The target is a HIRAN domain-containing protein.

Target sequence: MKAFITITRLKFHFGSKPFGVGQKVKLVKEPDNEYDSEAIKAELPGLGCAGYVANSPHTVLGDCISAGRLYDKIGDSATVKVVYVLDNAVVCKVKIAEKEKMCGQCIE

Starting nanobody, numbered sequentially rather than by an antibody scheme: QVQLQESGGGLVQAGGSLRLSCAASGSNLGDKAPGWYRQAPGKQREFVAISGDHLILYAGSVKGRFTISRDNAKNTVYLQMNSLEPEDTAVYYCNVQEKGKQYWGQGTQVTVSA

Structure prediction before any mutation:
Amino acid sequence: MKAFITITRLKFHFGSKPFGVGQKVKLVKEPDNEYDSEAIKAELPGLGCAGYVANSPHTVLGDCISAGRLYDKIGDSATVKVVYVLDNAVVCKVKIAEKEKMCGQCIE
Amino acid sequence: QVQLQESGGGLVQAGGSLRLSCAASGSNLGDKAPGWYRQAPGKQREFVAISGDHLILYAGSVKGRFTISRDNAKNTVYLQMNSLEPEDTAVYYCNVQEKGKQYWGQGTQVTVSA
């Protein structure tokens, strides 16, 4: 299953210029973040933190899901791919593993 | 090389509608993400709408009023702008994104009078 997320707060790091369509971005959970226990930072290879997954209805674009909705669907980190680069946000595609939520029935 | 030509701008009264067109040449739009940006005098350029193979996005200020669409046979992307407000006054730019590249048009002026 695939979902989309919005990377924001770019201006506090490197802006949108280091992002390109098709590039990989590493998401890393920040559970000890003082402002948001659901914080997920976005890292670029060689640059470190370049933004955060949006977690507010004011920052989440379109049908993207919020950091809070993503949080329990990924591990401590995940790799995602850029699909759009905007002036002050980046949209990424996330592949969500579906092995969770299996019940005690015989499912193969 | 992709070349982009906007048209359809002009002067319209508040509450009115316009449809912008962006004709692409030199490459097909089919595997790319066409979109629209705008820049009002003295302000930074801002995202308006984008449509690719994945999903369609709108800026919050235009959601529900503007519709992006495309006609791949005509290699053209459109922006239908309804319920226009004076705050929509800007130069509107066509943009196309693909892996590693972006292309920009020269812009078309939209002016919405009270």

All structures and outcomes here are computed, with each verdict resting on the score of a predicted interface and none on an experiment.

The first candidate, Gly52Leu/Glu98Tyr, scores about the same as the starting design. In CDR2, Gly52 makes a backbone hydrogen bond to target Tyr84, whereas leucine rests against target Val83. The pose shifts, and Tyr84 trades its contacts with the binder's Leu55 and Leu57 for new ones with Tyr37, Asn95 and Gln97. In CDR3, Glu98 only grazes target Val21, and tyrosine finds no lasting partner. Gains and losses appear to cancel, and the starting design remains the current lead.

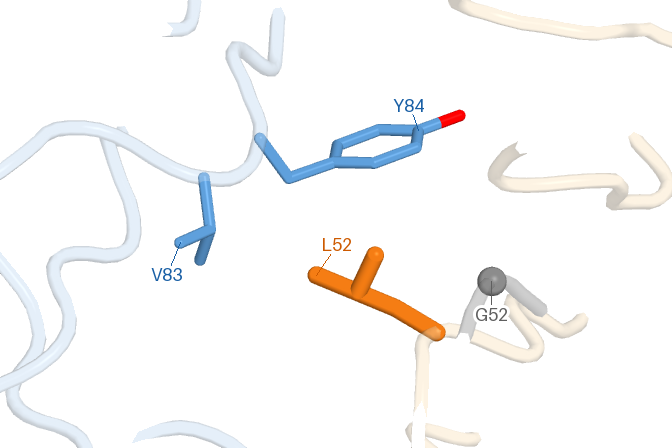
Gly52Leu beside target Val83 and Tyr84, with the old residue in gray, the new one in orange and the target's residues in blue. Dashes in these pictures mark polar contacts in a single prediction; only those that persist from model to model count as bonds in the text.

Gln102Tyr is predicted to bind worse. The CDR3 glutamine makes only marginal contact with target Val85, yet with tyrosine there the nanobody cannot be placed reliably. So light a contact does not explain the loss, and Gln102 stays.

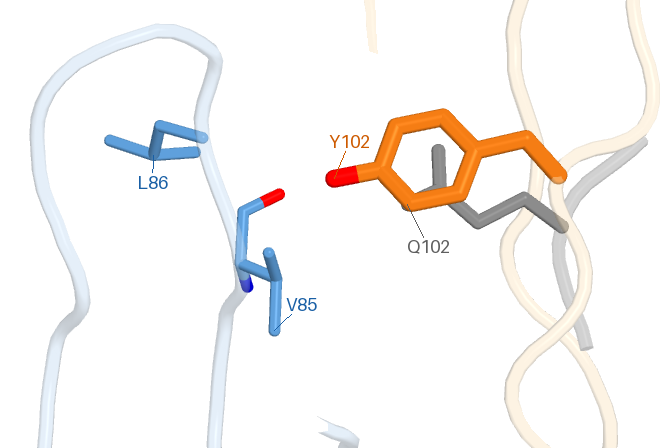
Gln102Tyr laid onto the earlier pose, near target Val85 and Leu86.

With Gly52Tyr/Lys99Gly, the modelled interface improves. Tyr52 gives up glycine's backbone bond to target Tyr84, but lays its ring against target Phe4 and Val83 and hydrogen bonds to Lys93. Binder position 99 brushes target Val21 both before and after. As the pose shifts, binder Asp53 forms a salt bridge with target Lys2, and binder Tyr37 and Asn95 hydrogen bond to Tyr84. Binder Leu55 leaves Tyr84, and binder Arg45 loses its salt bridge to target Asp87.

Tyrosine plausibly suits this site because it offers a ring to the hydrophobic residues and a hydroxyl to the lysine, although its effect cannot be separated from that of Lys99Gly. Both changes enter the current lead.

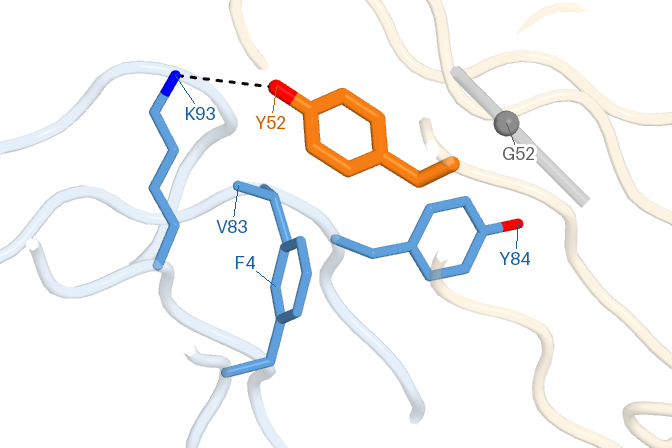
Gly52Tyr among target Phe4, Val83, Tyr84 and Lys93.

The calculation strongly disfavors Leu55Trp/Gln97Phe. In the current lead, Leu55 lies against target Phe4 and Asp63, while Gln97 lies along target Tyr84 and Val85 and hydrogen bonds to the Val85 backbone. The candidate has no dependable pose. Phenylalanine's side chain cannot make that bond, and tryptophan may be too bulky, so either change could be responsible. Neither is kept.

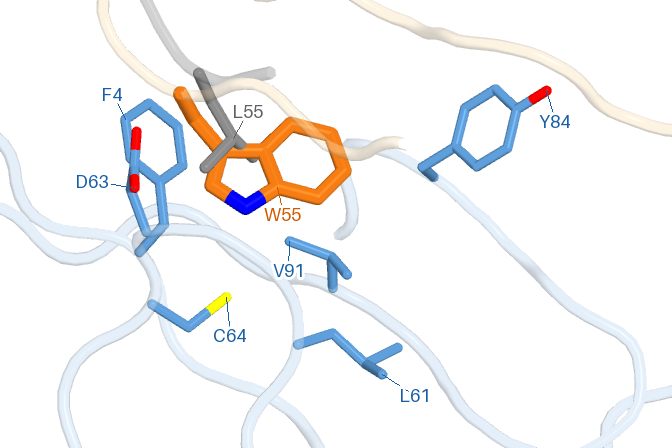
Leu55Trp with target Phe4, Leu61, Asp63, Cys64, Tyr84 and Val91.

Asn28Asp/Asp53Glu leaves the score essentially level. Position 28, in CDR1, has no stable contact with the target in either form. At binder position 53, the longer acid moves the salt bridge from target Lys2 to Lys93, and elsewhere binder Tyr37 loses its hydrogen bond to target Tyr84. One charge pair seems to substitute for the other, and the current lead stands.

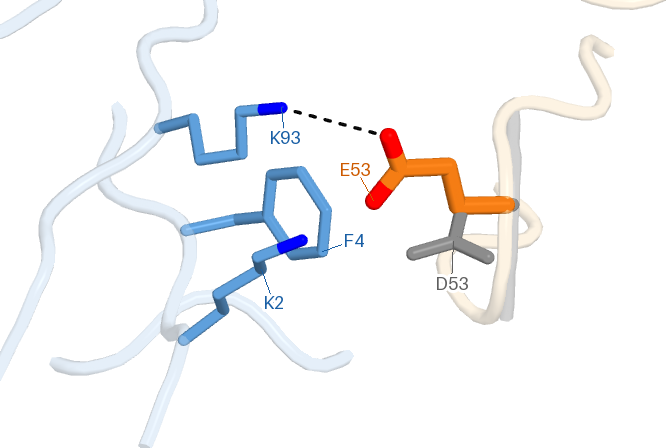
Asp53Glu near target Lys2, Phe4 and Lys93.

Leu55Phe is neither favored nor disfavored by the calculation. Leucine touches target Phe4 and Asp63, while phenylalanine keeps Phe4 and exchanges Asp63 for Cys64 and Val91. There is evidently room for a flat hydrophobic ring here, but it brings no clear advantage, so Leu55 is retained.

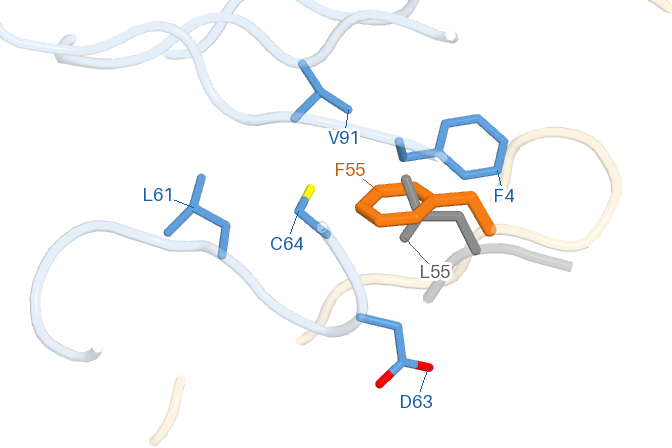
Leu55Phe among target Phe4, Leu61, Asp63, Cys64 and Val91.

Ala33Arg is far inferior by the score. The methyl group of this CDR1 alanine sits directly against target Tyr84, and with arginine the prediction yields no trustworthy arrangement of the two proteins. A long, charged side chain probably cannot fit where a small one meets the aromatic ring. The current lead keeps Ala33.

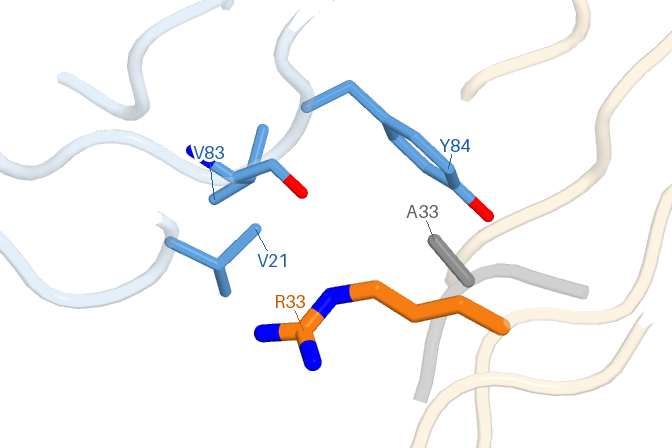
Ala33Arg beside target Val21, Val83 and Tyr84.

The modelled interface deteriorates sharply with Leu55Ile/Gly100Asp. Beforehand, Leu55 contacts target Phe4 and Asp63, and Gly100 in CDR3 skims target Gly20 and Val21. Afterward, the pose is too uncertain to read. Isoleucine branches closer to the backbone than leucine, and aspartate brings a charge toward uncharged loop residues. Either could be costly, and the pair is dropped.

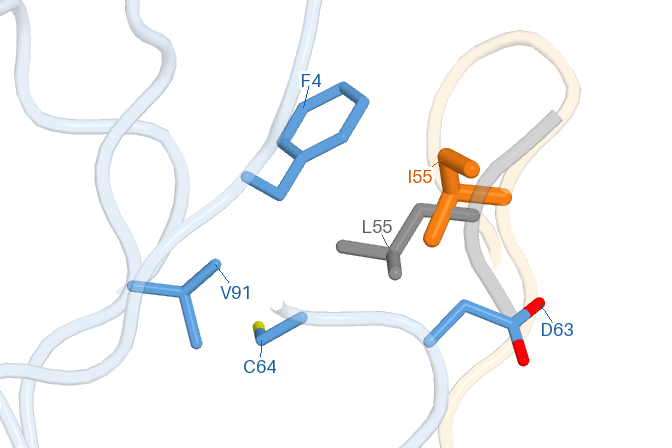
Leu55Ile with target Phe4, Asp63, Cys64 and Val91.

Gly100Phe is predicted to bind better. Where glycine hardly reaches target Gly20 and Val21, phenylalanine settles against the target loop at Pro18, Phe19 and Gly20. Proline rings, aromatic residues and the exposed backbone of a glycine all make good surfaces for a phenyl ring, so the gain likely comes from covering this patch. Made alone, the change earns the credit, and it joins the current lead.

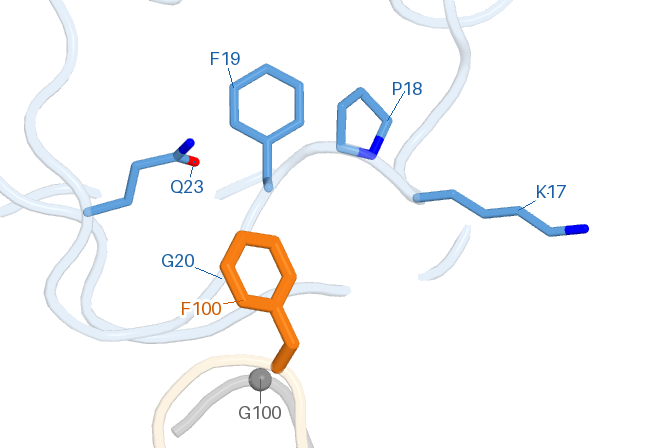
Gly100Phe alongside target Lys17, Pro18, Phe19, Gly20 and Gln23.

By the score, Gln97Trp/Gly99Tyr is greatly inferior. Trp97 still meets target Tyr84 and Val85 and adds Val21, but it lacks glutamine's hydrogen bond to the Val85 backbone. Tyr99 preserves the backbone-to-backbone hydrogen bond that Gly99 now makes with target Val21, while neighboring Phe100 loses target Pro18. Extra bulk seems a poor trade for a polar bond and a well-seated CDR3, though the blame cannot be divided between the changes. Both are discarded.

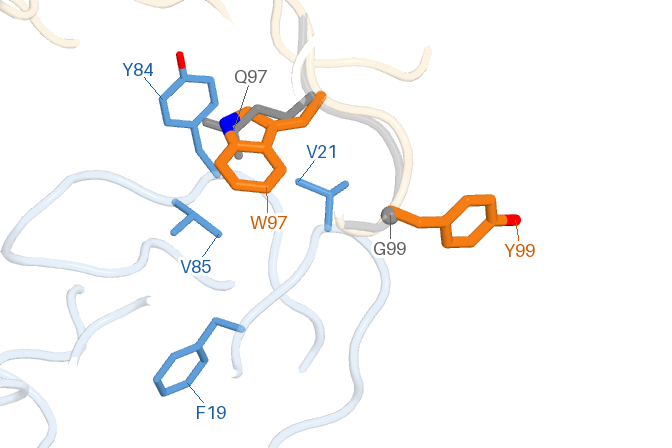
Gln97Trp/Gly99Tyr with target Phe19, Val21, Tyr84 and Val85.

Lys32Tyr/His54Asp is disfavored by the calculation. Neither residue at CDR1 position 32 engages the target consistently. His54 leans on target Phe4, whereas aspartate only brushes Phe4 and Lys2. Binder Tyr52 also loses its hydrogen bond to target Lys93, and new contacts from binder Tyr37 to target Tyr84 and from binder Gln97 to target Val21 do not compensate. Removing the histidine ring is the likelier cause, though it is not tested alone. The current lead is unchanged.

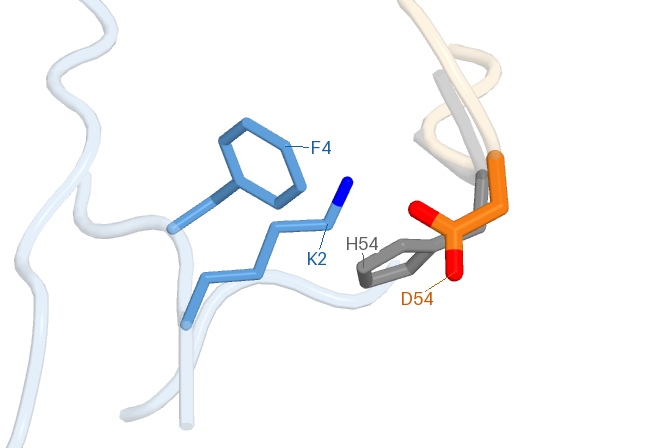
His54Asp near target Lys2 and Phe4.

Tyr52Trp/Asn95Met is predicted to bind much worse. Tryptophan covers target Phe4, Val83 and Lys93, but without tyrosine's hydrogen bond to the lysine. In CDR3, methionine replaces the hydrogen bond from Asn95 to target Tyr84 with a glancing contact. Elsewhere, binder Gln97 gains target Val21 and binder Leu55 loses target Asp63. Each change removes a polar bond that added hydrophobic bulk apparently cannot replace, and neither is carried forward.

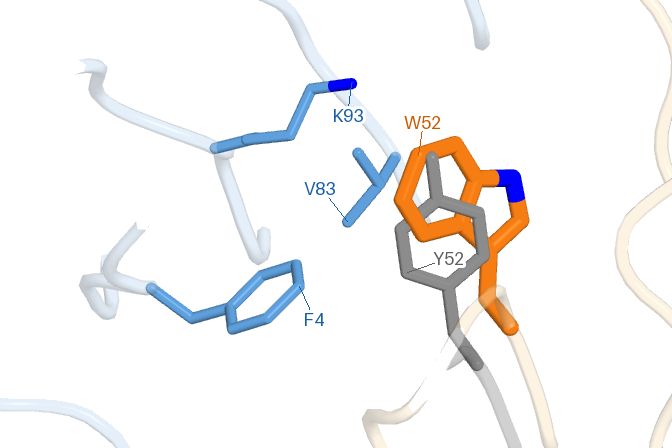
Tyr52Trp beside target Phe4, Val83 and Lys93.

Asp53Glu, this time alone, makes no appreciable difference to the score. The salt bridge again moves from target Lys2 to Lys93. With both lysines within reach, an acid of either length seems able to find a partner. Asp53 stays.

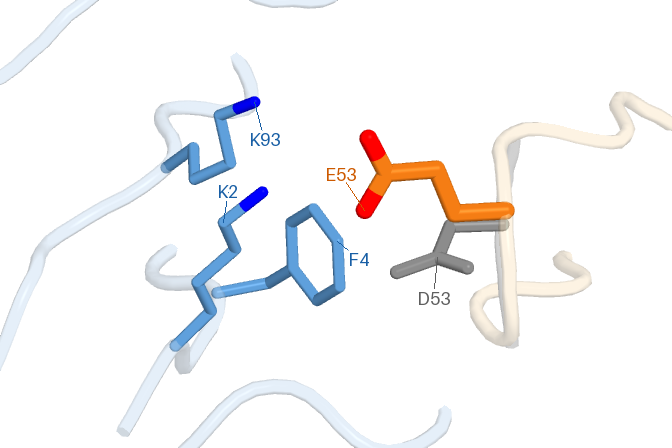
Asp53Glu with target Lys2, Phe4 and Lys93.

Gly99Ser is predicted to bind about as well as the current lead. Both residues hydrogen bond through their backbone to the backbone of target Val21. Such a bond needs no particular side chain, which probably explains why a small one is tolerated without benefit. Glycine is kept.

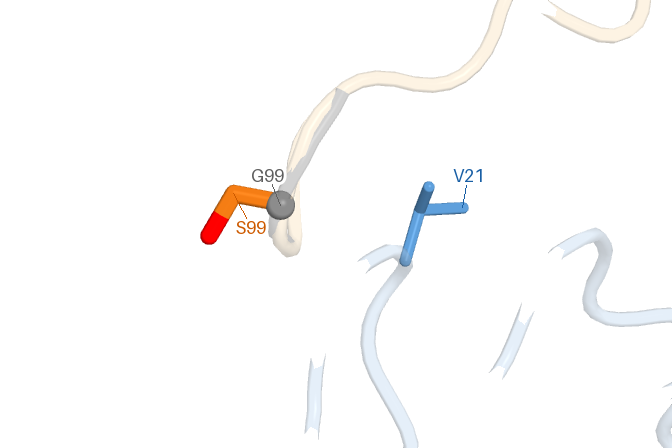
Gly99Ser next to target Val21.

With Leu55Ile on its own, the modelled interface deteriorates. In the current lead, leucine contacts target Phe4, Asp63 and Cys64, while isoleucine meets Phe4 and Lys93. Its CDR2 neighbors suffer too: Tyr52 loses target Phe4 and its bond to Lys93, and Asp53 loses its salt bridge to target Lys2. Binder Tyr37 picks up target Tyr84 and Leu86, and Tyr52 picks up target Val21, but these are not enough. Branching near the backbone, which leucine and phenylalanine both avoid, may unseat the loop. The change is rejected.

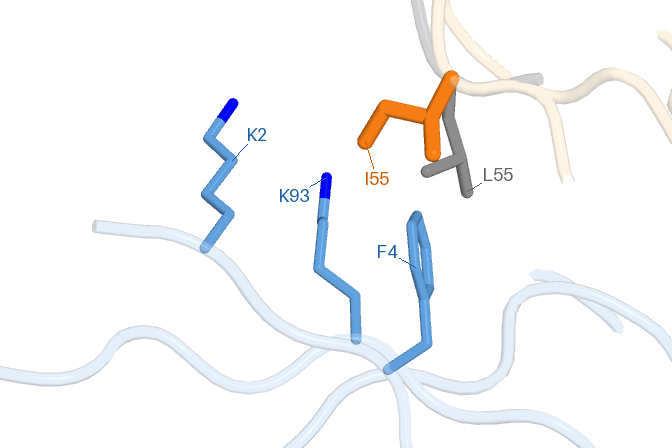
Leu55Ile near target Lys2, Phe4 and Lys93, with the old binder laid onto the new pose.

Leu55Ala is inferior by the score. Alanine still touches target Phe4 but no longer reaches Asp63 or Cys64. Binder Tyr52 and His54 both come away from Phe4, and Tyr52 loses its bond to target Lys93. These losses appear to outweigh a new backbone hydrogen bond from binder Gly35 to target Tyr84 and new contacts from binder Tyr37 to target Tyr84 and Leu86. Reaching the target loop at Asp63 or Cys64, as leucine and phenylalanine do, may help hold CDR2 in place. Leu55 remains.

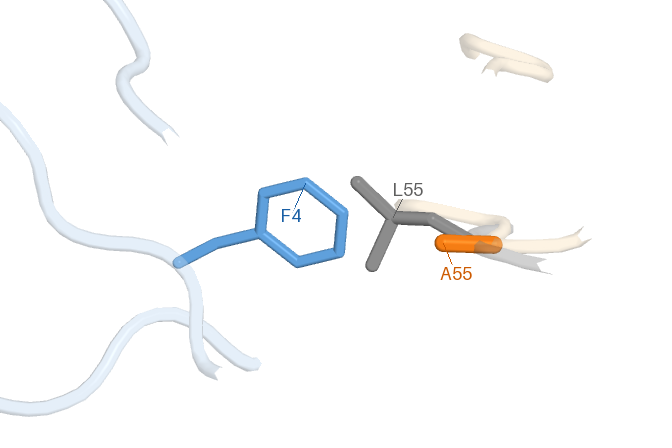
Leu55Ala beside target Phe4, with the old binder laid onto the new pose.

The calculation favors Leu57Ile. Both side chains at this CDR2 position rest against target Leu61, so the contacts do not explain the gain. Isoleucine may simply present a better-fitting shape to the same hydrophobic surface. The change is taken into the current lead.

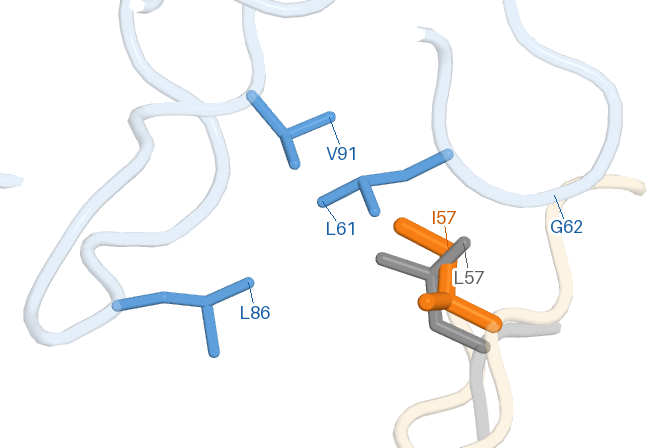
Leu57Ile with target Leu61, Gly62, Leu86 and Val91.

The best design overall carries Gly52Tyr/Leu57Ile/Lys99Gly/Gly100Phe. It is predicted to bind far better than the starting nanobody, and its interface is modelled with confidence.

Final sequence: QVQLQESGGGLVQAGGSLRLSCAASGSNLGDKAPGWYRQAPGKQREFVAISYDHLIIYAGSVKGRFTISRDNAKNTVYLQMNSLEPEDTAVYYCNVQEGFKQYWGQGTQVTVSA

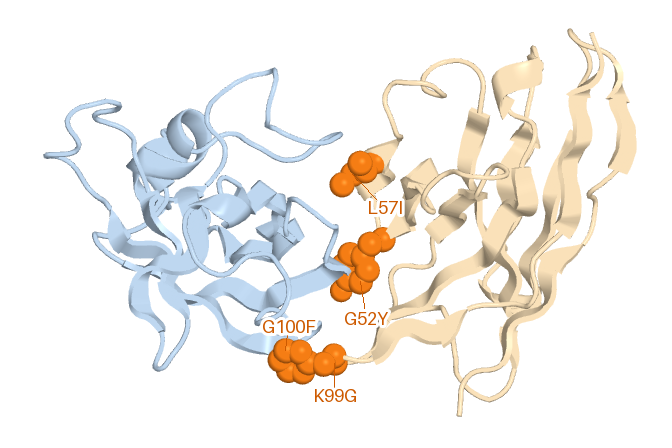
The whole final complex, with the target in pale blue, the binder in pale orange and the side chains that differ from the start as orange spheres.

Against this target, the predictions favor a binder that surrounds the target's strand residue Tyr84 with a mix of hydrophobic and polar groups. The binder's small Ala33 and aliphatic Ile50 lie against it, Asn95 hydrogen bonds to it, and Gln97 runs alongside while bonding to the backbone of target Val85. Nearby, framework Phe47 covers target Leu86.

In CDR2, the favored arrangement has tyrosine at 52, with its ring on target Phe4 and Val83 and a hydrogen bond to Lys93. Position 53 takes either acid to pair with a target lysine, and His54 adds a ring against Phe4. Position 55 suits leucine or phenylalanine, which span from Phe4 to the target loop at Asp63 and Cys64, while isoleucine is preferred at 57 against target Leu61. In CDR3, glycine or serine serves at 99, where the backbone bonds to target Val21, and phenylalanine at 100 covers the target loop from Pro18 to Gly20.

The predictions argue against arginine at binder position 33, alanine or isoleucine at 55, and tyrosine at 102. Less certainly, because these changes come in pairs, they also discourage aspartate at 54 or 100 and trading the hydrogen bonds of Tyr52, Asn95 or Gln97 for larger hydrophobic side chains.